Interviewer: The target is an actinomycete protein containing a PadR transcription regulator N-terminal domain: MAHVILALLLLMPGSLYDLVKRFEASVSLFYSASNGSIKRALDQLLASGQIELADSERQPRGRRVYRVTAAGAEAFHAWATGPISGDLETAMLARVHFLGLLEASERPAVLRGLEARAAAELEGLEAAKGELHGAEVAPEHREVFAWQLATLDYGIGSTRHARDWLRGLIDEADAA

The starting design is a 76-residue minibinder: DRPEAIVERVARDLGLPPNPDPVDPFFERVYDRLEAAEGLGDSEEELERLARIWLLANAWFIRRRLRRADDDDDDD

The predicted pose of the binder on its target:
């Protein structure tokens, strides 16, 4: 959450209202957030000195506008180039969505880290399917089991697509 | 051993993230299946096999759900 807010503010300073709108316009497609969670993340970023209020005086009816500090820019960069945690789809889309905020020379390494994560997850899912070959369940559970296996097949397909997509992005980034 | 402990051990052996929610509906269904099998006299080894089968069939959803839960608590 916090790093996505830093990315949005690096693109353009803004108020809570602006961030909610920017979140709805693009980021909500792959990352679920409430207005309350966005507000809590802003309060935490303020407290840690990663963002600050812009120079204009706060007005009773005016918006509080936030901007990223040097510490916030460093925290974003460390996240964008650092270890990949959490759900693959969310992490992959968030990192790729904001790659334009990194130097062009840094992008291939980020993409390779994402591709390696996708490849490792694909291997794990394929191994899981292979292990289930010939598995037996009680007759009353066989149809439930079969349809749950179908969701594993979907996961394998979607993870393979992610890996192949990232490989294409790596080729494009290397050519640039 | 309790079904929850068996499922946690098998999940760890499979490299799946631990369940952070004690009332997660998917894991409760797995616990119920193990309890039913235990009530029929199945051995602990058979309970572990059942846990393994159900966890593997759902491995993609488990990884996705539990790693999303970790995103709310990341940055340690």
């Amino acid at each position: 959450m916090a790093h996505v807010i830093l990315a949005l503010l690096l693109l353009m300073p803004g108020s809570l209202y602006d961030l909610v709108k920017r979140f709805e316009a693009s980021v909500s497609l792959f990352y679920s957030a409430s207005n309350g969670s966005i507000k809590r993340a802003l309060d935490q970023l303020l407290a840690s000195g990663q963002i600050e209020l812009a120079d204009s005086e706060r007005q009773p009816r005016g918006r509080r506008v936030y901007r990223v500090t040097a510490a916030g820019a460093e925290a974003f960069h460390a996240w964008a180039t650092g270890p990949i945690s959490g759900d693959l789809e969310t992490a992959m889309l968030a990192r790729v969505h904001f790659l334009g905020l990194l130097e062009a020379s840094e992008r291939p390494a980020v993409l390779r880290g994402l591709e390696a994560r996708a490849a490792a997850e694909l291997e794990g899912l394929e191994a899981a399917k292979g292990e289930l070959h010939g598995a037996e369940v009680a007759p009353e559970h066989r149809e439930v089991f079969a349809w749950q296996l179908a969701t594993l097949d979907y996961g394998i397909g979607s993870t393979r697509h992610a890996r192949d997509w990232l490989r294409g992005l790596i080729d494009e980034a290397d050519a640039a | 051993d309790r079904p929850e402990a068996i499922v946690e051990r098998v999940a760890r052996d499979l490299g799946l993230p631990p369940n952070p929610d004690p009332v997660d509906p998917f894991f409760e269904r797995v616990y119920d299946r193990l309890e039913a099998a235990e009530g029929l006299g199945d051995s602990e080894e058979e309970l572990e096999r059942l846990a393994r089968i159900w966890l593997l069939a759902n491995a993609w959803f488990i990884r996705r759900r539990l790693r999303r839960a970790d995103d709310d608590d990341d940055d340690d």

How does it sit?

Designer: All the structures and binding effects here are computed, not measured. The binder lies against the target through its third helix. Its Ile53, Trp54, Leu56, Ala57, Trp60 and Phe61 cover a largely hydrophobic surface that includes the target's Leu125, Leu132, Phe145 and Thr151. Its Asn58 hydrogen-bonds to target Gln148, while Arg52, Arg64 and Arg67 form salt bridges with acidic target residues.

Interviewer: Would tyrosine in place of the binder's Ile53, histidine for Leu56 and serine for Trp60 raise or lower binding?

Designer: Lower it, the prediction says. The original side chains cover target Leu125, Leu132 and Phe145, and the variant finds no reliable placement. Making that hydrophobic face more polar is a plausible cause.

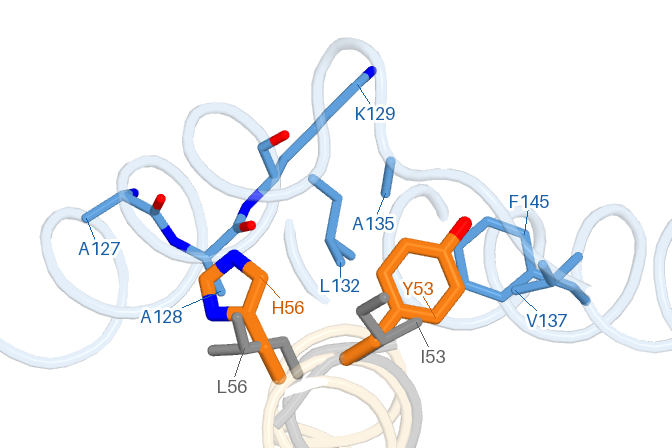
Tyr53 and His56 overlaid on the earlier pose near target Leu132 and Phe145, with old side chains gray, new ones orange and target residues blue. The close-ups each come from a single predicted structure, whose polar contacts are dashed; the discussion ignores those that don't recur across predictions.

Interviewer: Should I expect valine in place of Ala57, with proline for Trp60, to leave binding intact or change it?

Designer: Expect a change for the worse. Ala57 rests against target Phe145, and Trp60 against target Leu125, Tyr154 and Gly155. The variant's position is uncertain. Proline removes the large ring and tends to break helices, while valine may crowd its site.

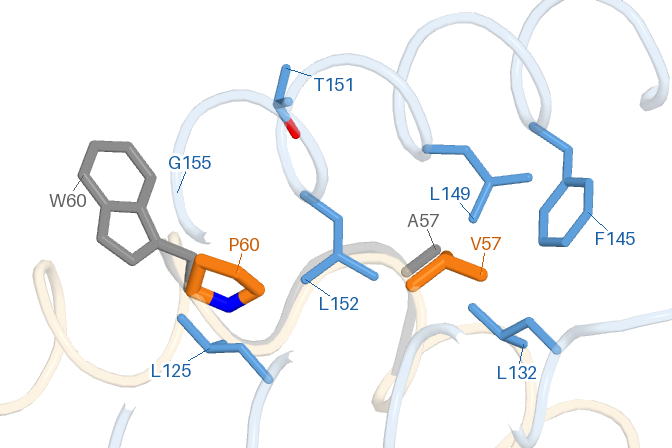
Pro60 and Val57 overlaid on the earlier pose near target Leu125, Phe145 and Gly155.

Interviewer: Is phenylalanine in place of Arg49 bad news, alongside valine for Leu56, leucine for Asn58 and tyrosine for Trp60?

Designer: Yes, predicted binding suffers, and no dependable pose emerges. The new side chains at 49 and 58 cannot make the old hydrogen bonds to the target's Glu136 backbone and Gln148, and those at 56 and 60 are smaller. Any of these could matter.

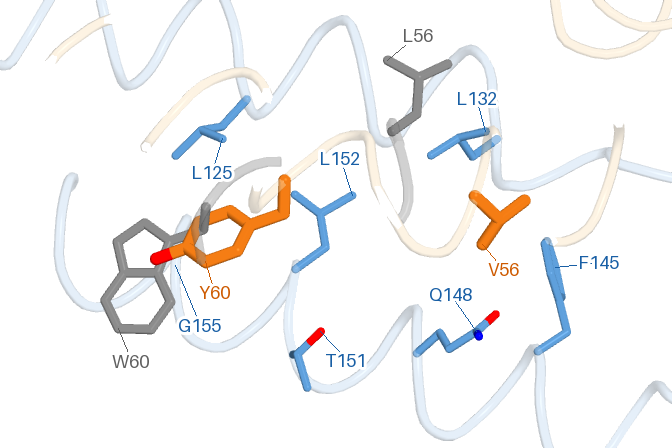
Tyr60 and Val56 near target Leu125, Leu132 and Gly155.

Interviewer: Does a variant with tyrosine in place of Arg49 and glutamine for both Ala57 and Asp71 gain or lose affinity?

Designer: It loses predicted affinity, again without a trustworthy placement. Asp71 only grazes the target, whereas Arg49 bonds to its backbone. I suspect a long, polar glutamine fits poorly where Ala57 meets target Phe145, but that mutation isn't isolated.

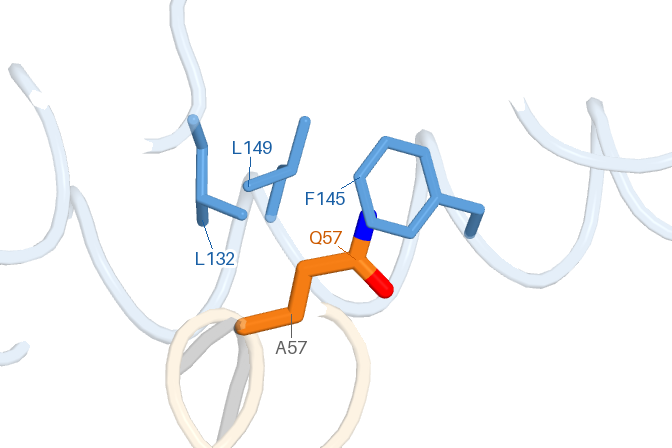
Gln57 overlaid on the earlier pose near target Leu132, Phe145 and Leu149.

Interviewer: Is it true that phenylalanine in place of Arg29, valine for Phe61 and glutamate for Asp70 would leave binding unaffected?

Designer: No, predicted binding rises, making this the best design so far. Phe29 now brushes target Val144 and Gln148, Val61 touches target Thr151 more lightly than phenylalanine does, and position 70 stays clear. The binder's unchanged Arg33 gains a hydrogen bond and packing with target His141, so the benefit may be indirect.

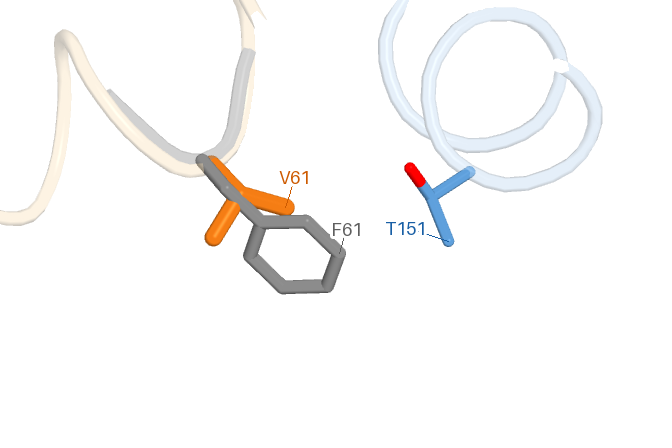
Valine replacing Phe61 beside target Thr151.

Interviewer: With arginine in place of Tyr31 and glutamate for Ala36, is binding tightened or loosened?

Designer: Tightened greatly in the model, and both mutations carry forward. Position 31 makes no lasting contact either way. Glu36, unlike alanine, hydrogen-bonds to target His141, despite the like charge of target Glu140 nearby. The binder's Ile53 also reaches target Val137. A second polar partner for His141 may anchor the second helix, though Arg31 could contribute.

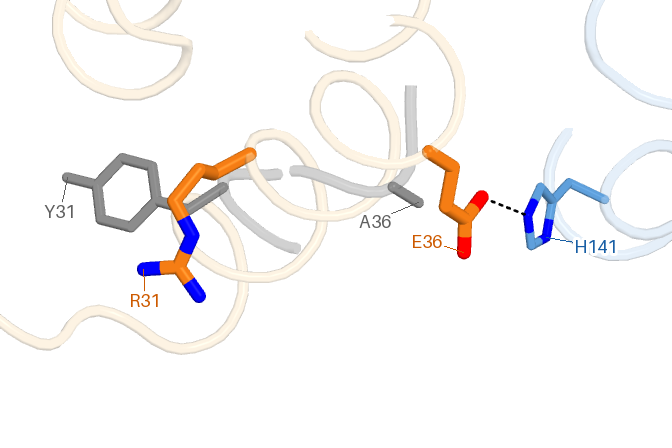
The Glu36 and Arg31 mutations, with target His141.

Interviewer: Against that design, would tyrosine in place of Asn58 and glutamate for Asp76 raise or lower binding?

Designer: Lower it sharply, by prediction, with no clear pose. Asp76 merely skims target Gln44, but Asn58 nestles against target Gln148 and hydrogen-bonds to it. A bulky ring probably cannot reproduce that short polar fit.

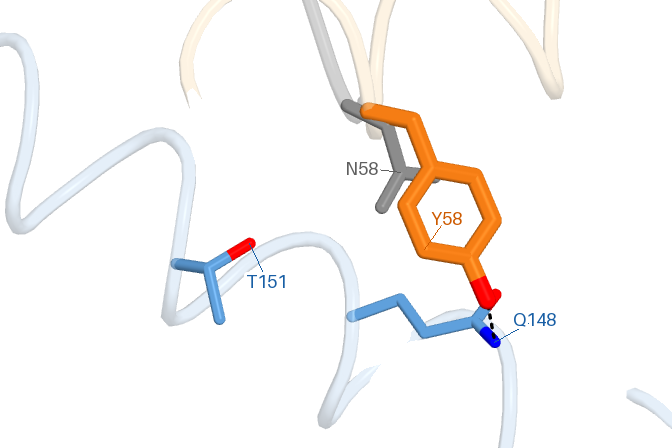
Tyrosine replacing Asn58 near target Gln148 and Thr151.

Interviewer: Does binding stay intact with asparagine in place of Glu36, serine for Ile53 and lysine for both Arg49 and Arg64?

Designer: It is predicted to change much for the worse. Asn36 and Lys49 lose the hydrogen bonds to the target's His141 and Glu136 backbone. Ser53 keeps target Phae145 within reach but gives up Leu132, Ala135 and Val137, presumably being too small and polar. Lys64 preserves the salt bridges to target Asp87 and Glu89, so it is the least suspect.

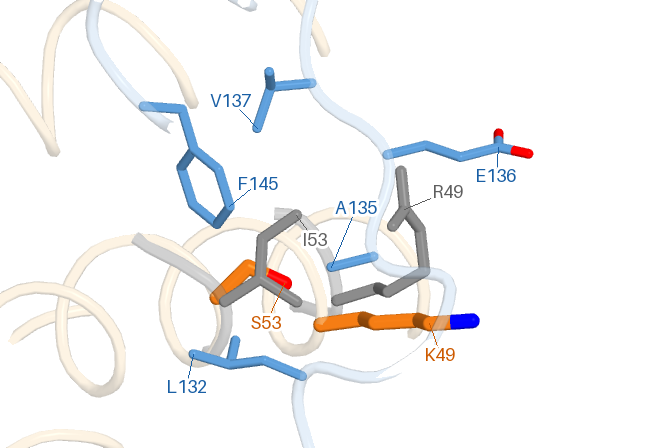
Ser53 and Lys49 near target Leu132, Glu136, Val137 and Phe145.

Interviewer: Is histidine in place of Ala57, with methionine for Arg68, bad news?

Designer: Yes, modelled binding suffers badly. His57 adds target Leu132 to alanine's neighbors, Phe145 and Leu149, and Met68 still leans on target Asp87, though without a positive charge. Meanwhile the binder's Arg33 loses target His141. The larger ring may wedge the surfaces out of register, so an added contact need not help.

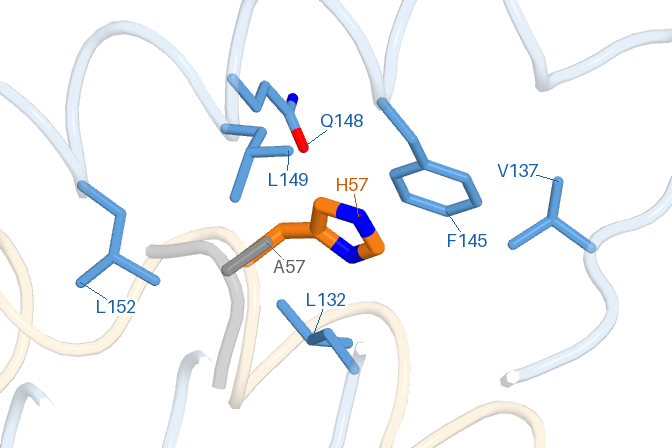
Histidine replacing Ala57 among target Leu132, Phe145 and Leu149.

Interviewer: Is affinity gained or lost with methionine in place of Leu55, leucine for Ala59, glycine for Arg67 and alanine for Asp72?

Designer: Gained, in the prediction, and this becomes the best design so far. Leu59 reaches target Leu125, which alanine does not. Gly67 gives up most of arginine's contact with target Gly86 and Asp87, but removes a positive charge near target Arg117. Positions 55 and 72 stay off the interface. Extra hydrophobic cover and reduced repulsion are both plausible explanations.

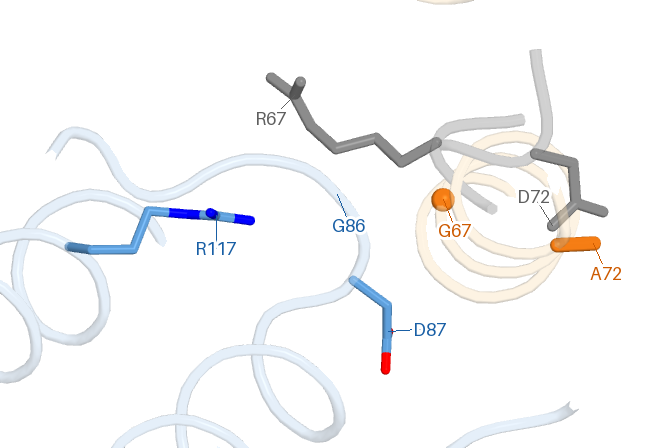
The Gly67 and Ala72 mutations, with target Gly86, Asp87 and Arg117.

Interviewer: Would binding be unaffected by glutamine in place of Arg33, lysine for Glu36, tyrosine for Arg68 and asparagine for Asp75?

Designer: No, predicted binding drops steeply. Gln33 keeps the hydrogen bond to target His141 without the packing, and Lys36 loses that histidine altogether. Asn75 forfeits a salt bridge to target Arg40. Tyr68 trades contact with target Asp87 for a hydrogen bond to Glu121, which apparently cannot compensate.

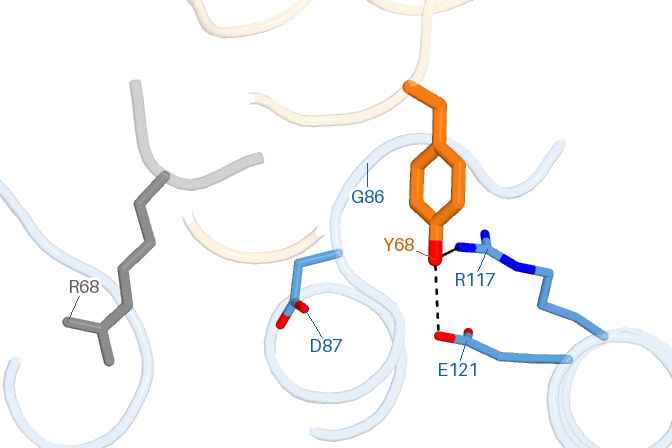
Tyrosine replacing Arg68 near target Asp87 and Glu121, with the old binder overlaid on the new pose.

Interviewer: Does methionine in place of Phe29, with glycine for Leu56, valine for Ala57 and alanine for Val61, tighten or loosen binding?

Designer: It loosens it considerably, as computed. Gly56 retains little of leucine's contact with target Ala128, Glu131 and Leu132. Met29 drifts clear, and Ala61 loses target Thr151. Val57 touches more of the target, yet the binder's Glu36 loses its bond to target His141. Hollowing out some sites while crowding another probably upsets the fit.

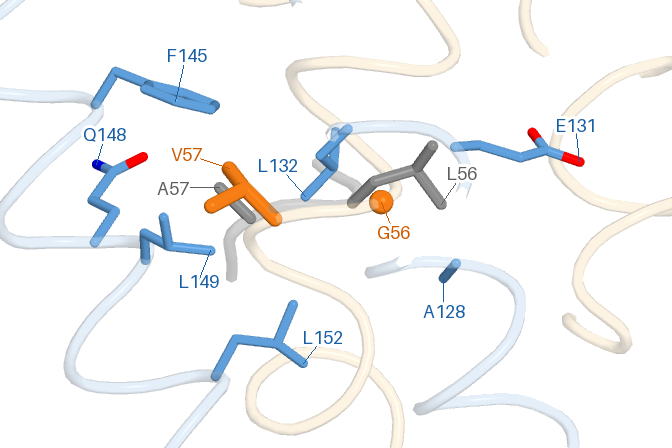
Val57 and Gly56 near target Ala128, Leu132, Phe145 and Leu149.

Interviewer: Would asparagine in place of Leu14 and alanine for Asp74 raise or lower binding?

Designer: Neither; predicted binding is about the same, so the variant isn't kept. Neither position engages the target before or after, which probably explains the tolerance.

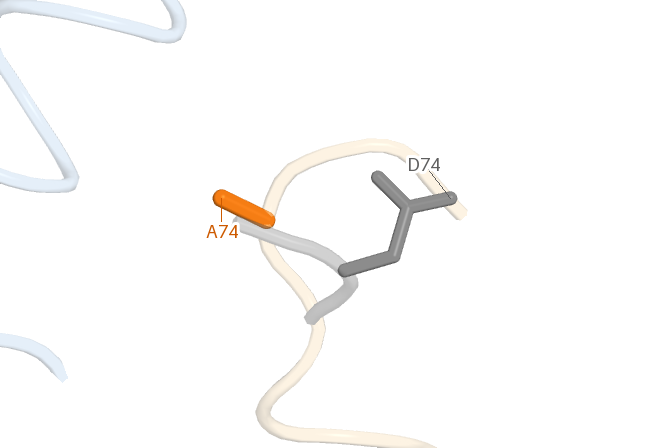
Alanine replacing Asp74, with the old binder overlaid on the new pose and no target residue close enough to draw.

Interviewer: Should glycine in place of Asp1 and serine for Asp76 leave binding intact?

Designer: Yes, intact in the model, and the best design so far stands. Both aspartates sit at the chain ends, free of the target. Gly1 stays free, and Ser76 only brushes target Arg40.

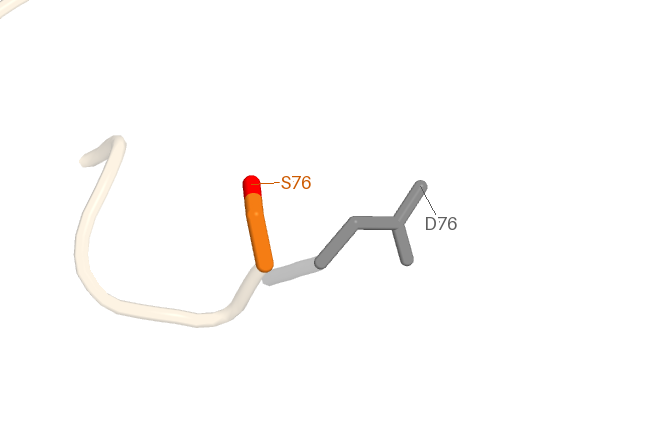
Serine replacing Asp76, with no target residue close enough to draw.

Interviewer: Is phenylalanine in place of Pro3, with serine for Asp21 and histidine for Glu38, bad news?

Designer: No, the prediction is neutral, and nothing carries forward. These positions lie in the first helix, a loop and the second helix, and none holds on to the target with either side chain.

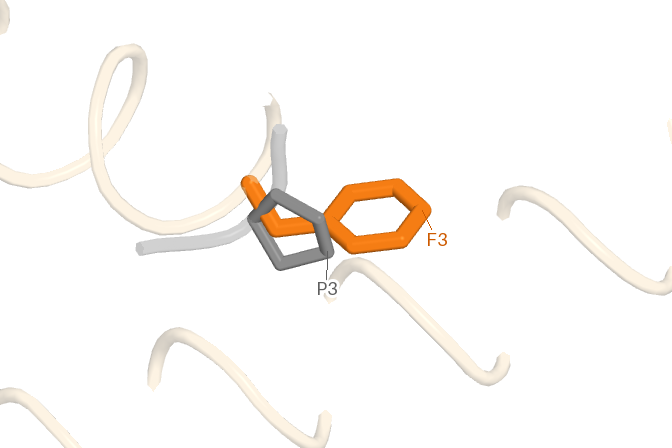
Phenylalanine replacing Pro3, with no target residue close enough to draw.

Interviewer: Does leucine in place of Arg2, with isoleucine for Arg33, gain or lose affinity?

Designer: It loses computed affinity. Position 2 stays away from the target. Ile33 still lies against target His141 but cannot hydrogen-bond to it as arginine does, which is the likelier cause.

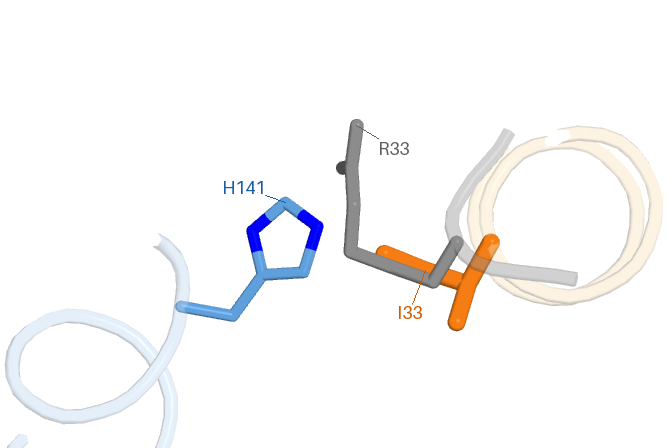
Isoleucine replacing Arg33 beside target His141.

Interviewer: Is binding unaffected by isoleucine in place of Arg33, phenylalanine for Pro3 and threonine for Leu50?

Designer: No, it is predicted to drop. The hydrogen bond to target His141 goes again, while Phe3 remains remote. Thr50 loses leucine's faint touch on target Val137, and the binder's Trp54 loses that valine too, which may add to the cost.

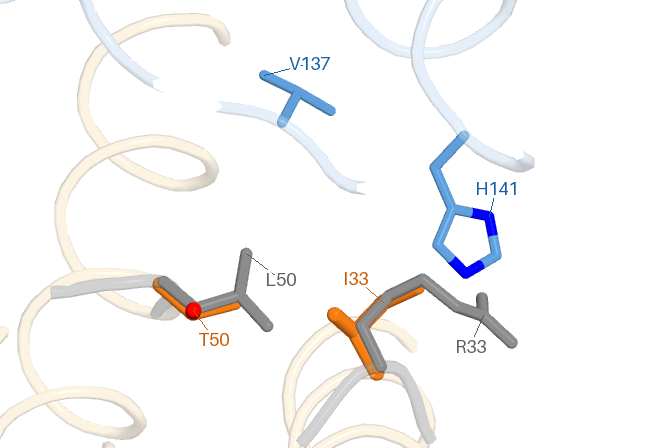
Ile33 and Thr50 near target Val137 and His141.

Interviewer: With isoleucine in place of Arg33, alanine for both Glu36 and Gly39, and threonine for Val61, is binding tightened or loosened?

Designer: Loosened, going by the prediction. Both hydrogen bonds to target His141 disappear, and Ile33 hardly reaches it. Thr61 meets target Thr151 more lightly than valine, and position 39 stays clear. The recurring loss with Ile33 suggests that His141 needs a polar partner there.

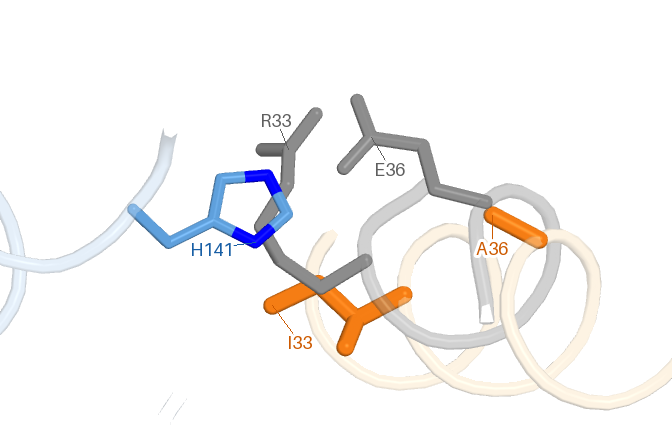
Ile33 and Ala36 near target His141.

Interviewer: Which design comes out best overall?

Designer: The one carrying Phe29, Arg31, Glu36, Met55, Leu59, Val61, Gly67, Glu70 and Ala72. It is predicted to bind far better than the start, with a confidently modelled interface: DRPEAIVERVARDLGLPPNPDPVDPFFEFVRDRLEEAEGLGDSEEELERLARIWMLANLWVIRRRLGRAEDADDDD

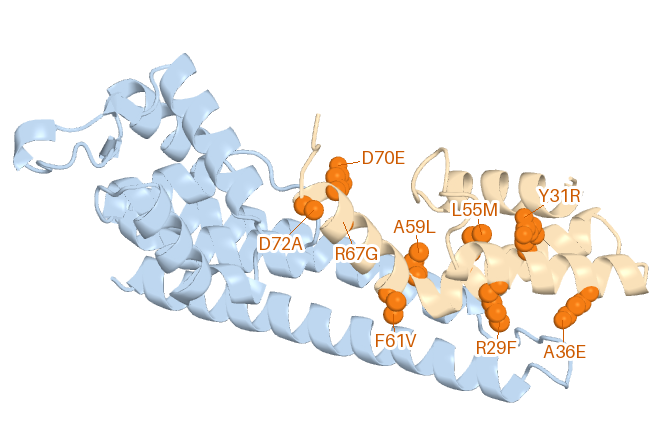
The final complex, with the target pale blue, the binder pale orange and side chains that differ from the start as orange spheres.

Interviewer: What does this target want from a binder?

Designer: The predictions favor a hydrophobic helical face: binder Ile53, Trp54 and Leu56 over the target's Leu132, Val137 and Phe145 region, Leu59 and Trp60 against target Leu125, and a modest valine at 61 against target Thr151. Position 57 seems to need a small side chain, since every variant enlarging it fares worse.

Around that face they favor matched polar groups. Binder Arg33 and Glu36 bond to target His141, and Asn58 to target Gln148. Binder Arg52 pairs with target Glu131, Arg64 with target Asp87 and Glu89, and Asp75 with target Arg40.

They argue against shrinking the hydrophobic side chains at 53, 56 and 60, putting bulk at 57 or 58, stripping target His141 of its partners, and perhaps placing positive charge near target Arg117. Because the mutations come in groups, each of these preferences remains an inference.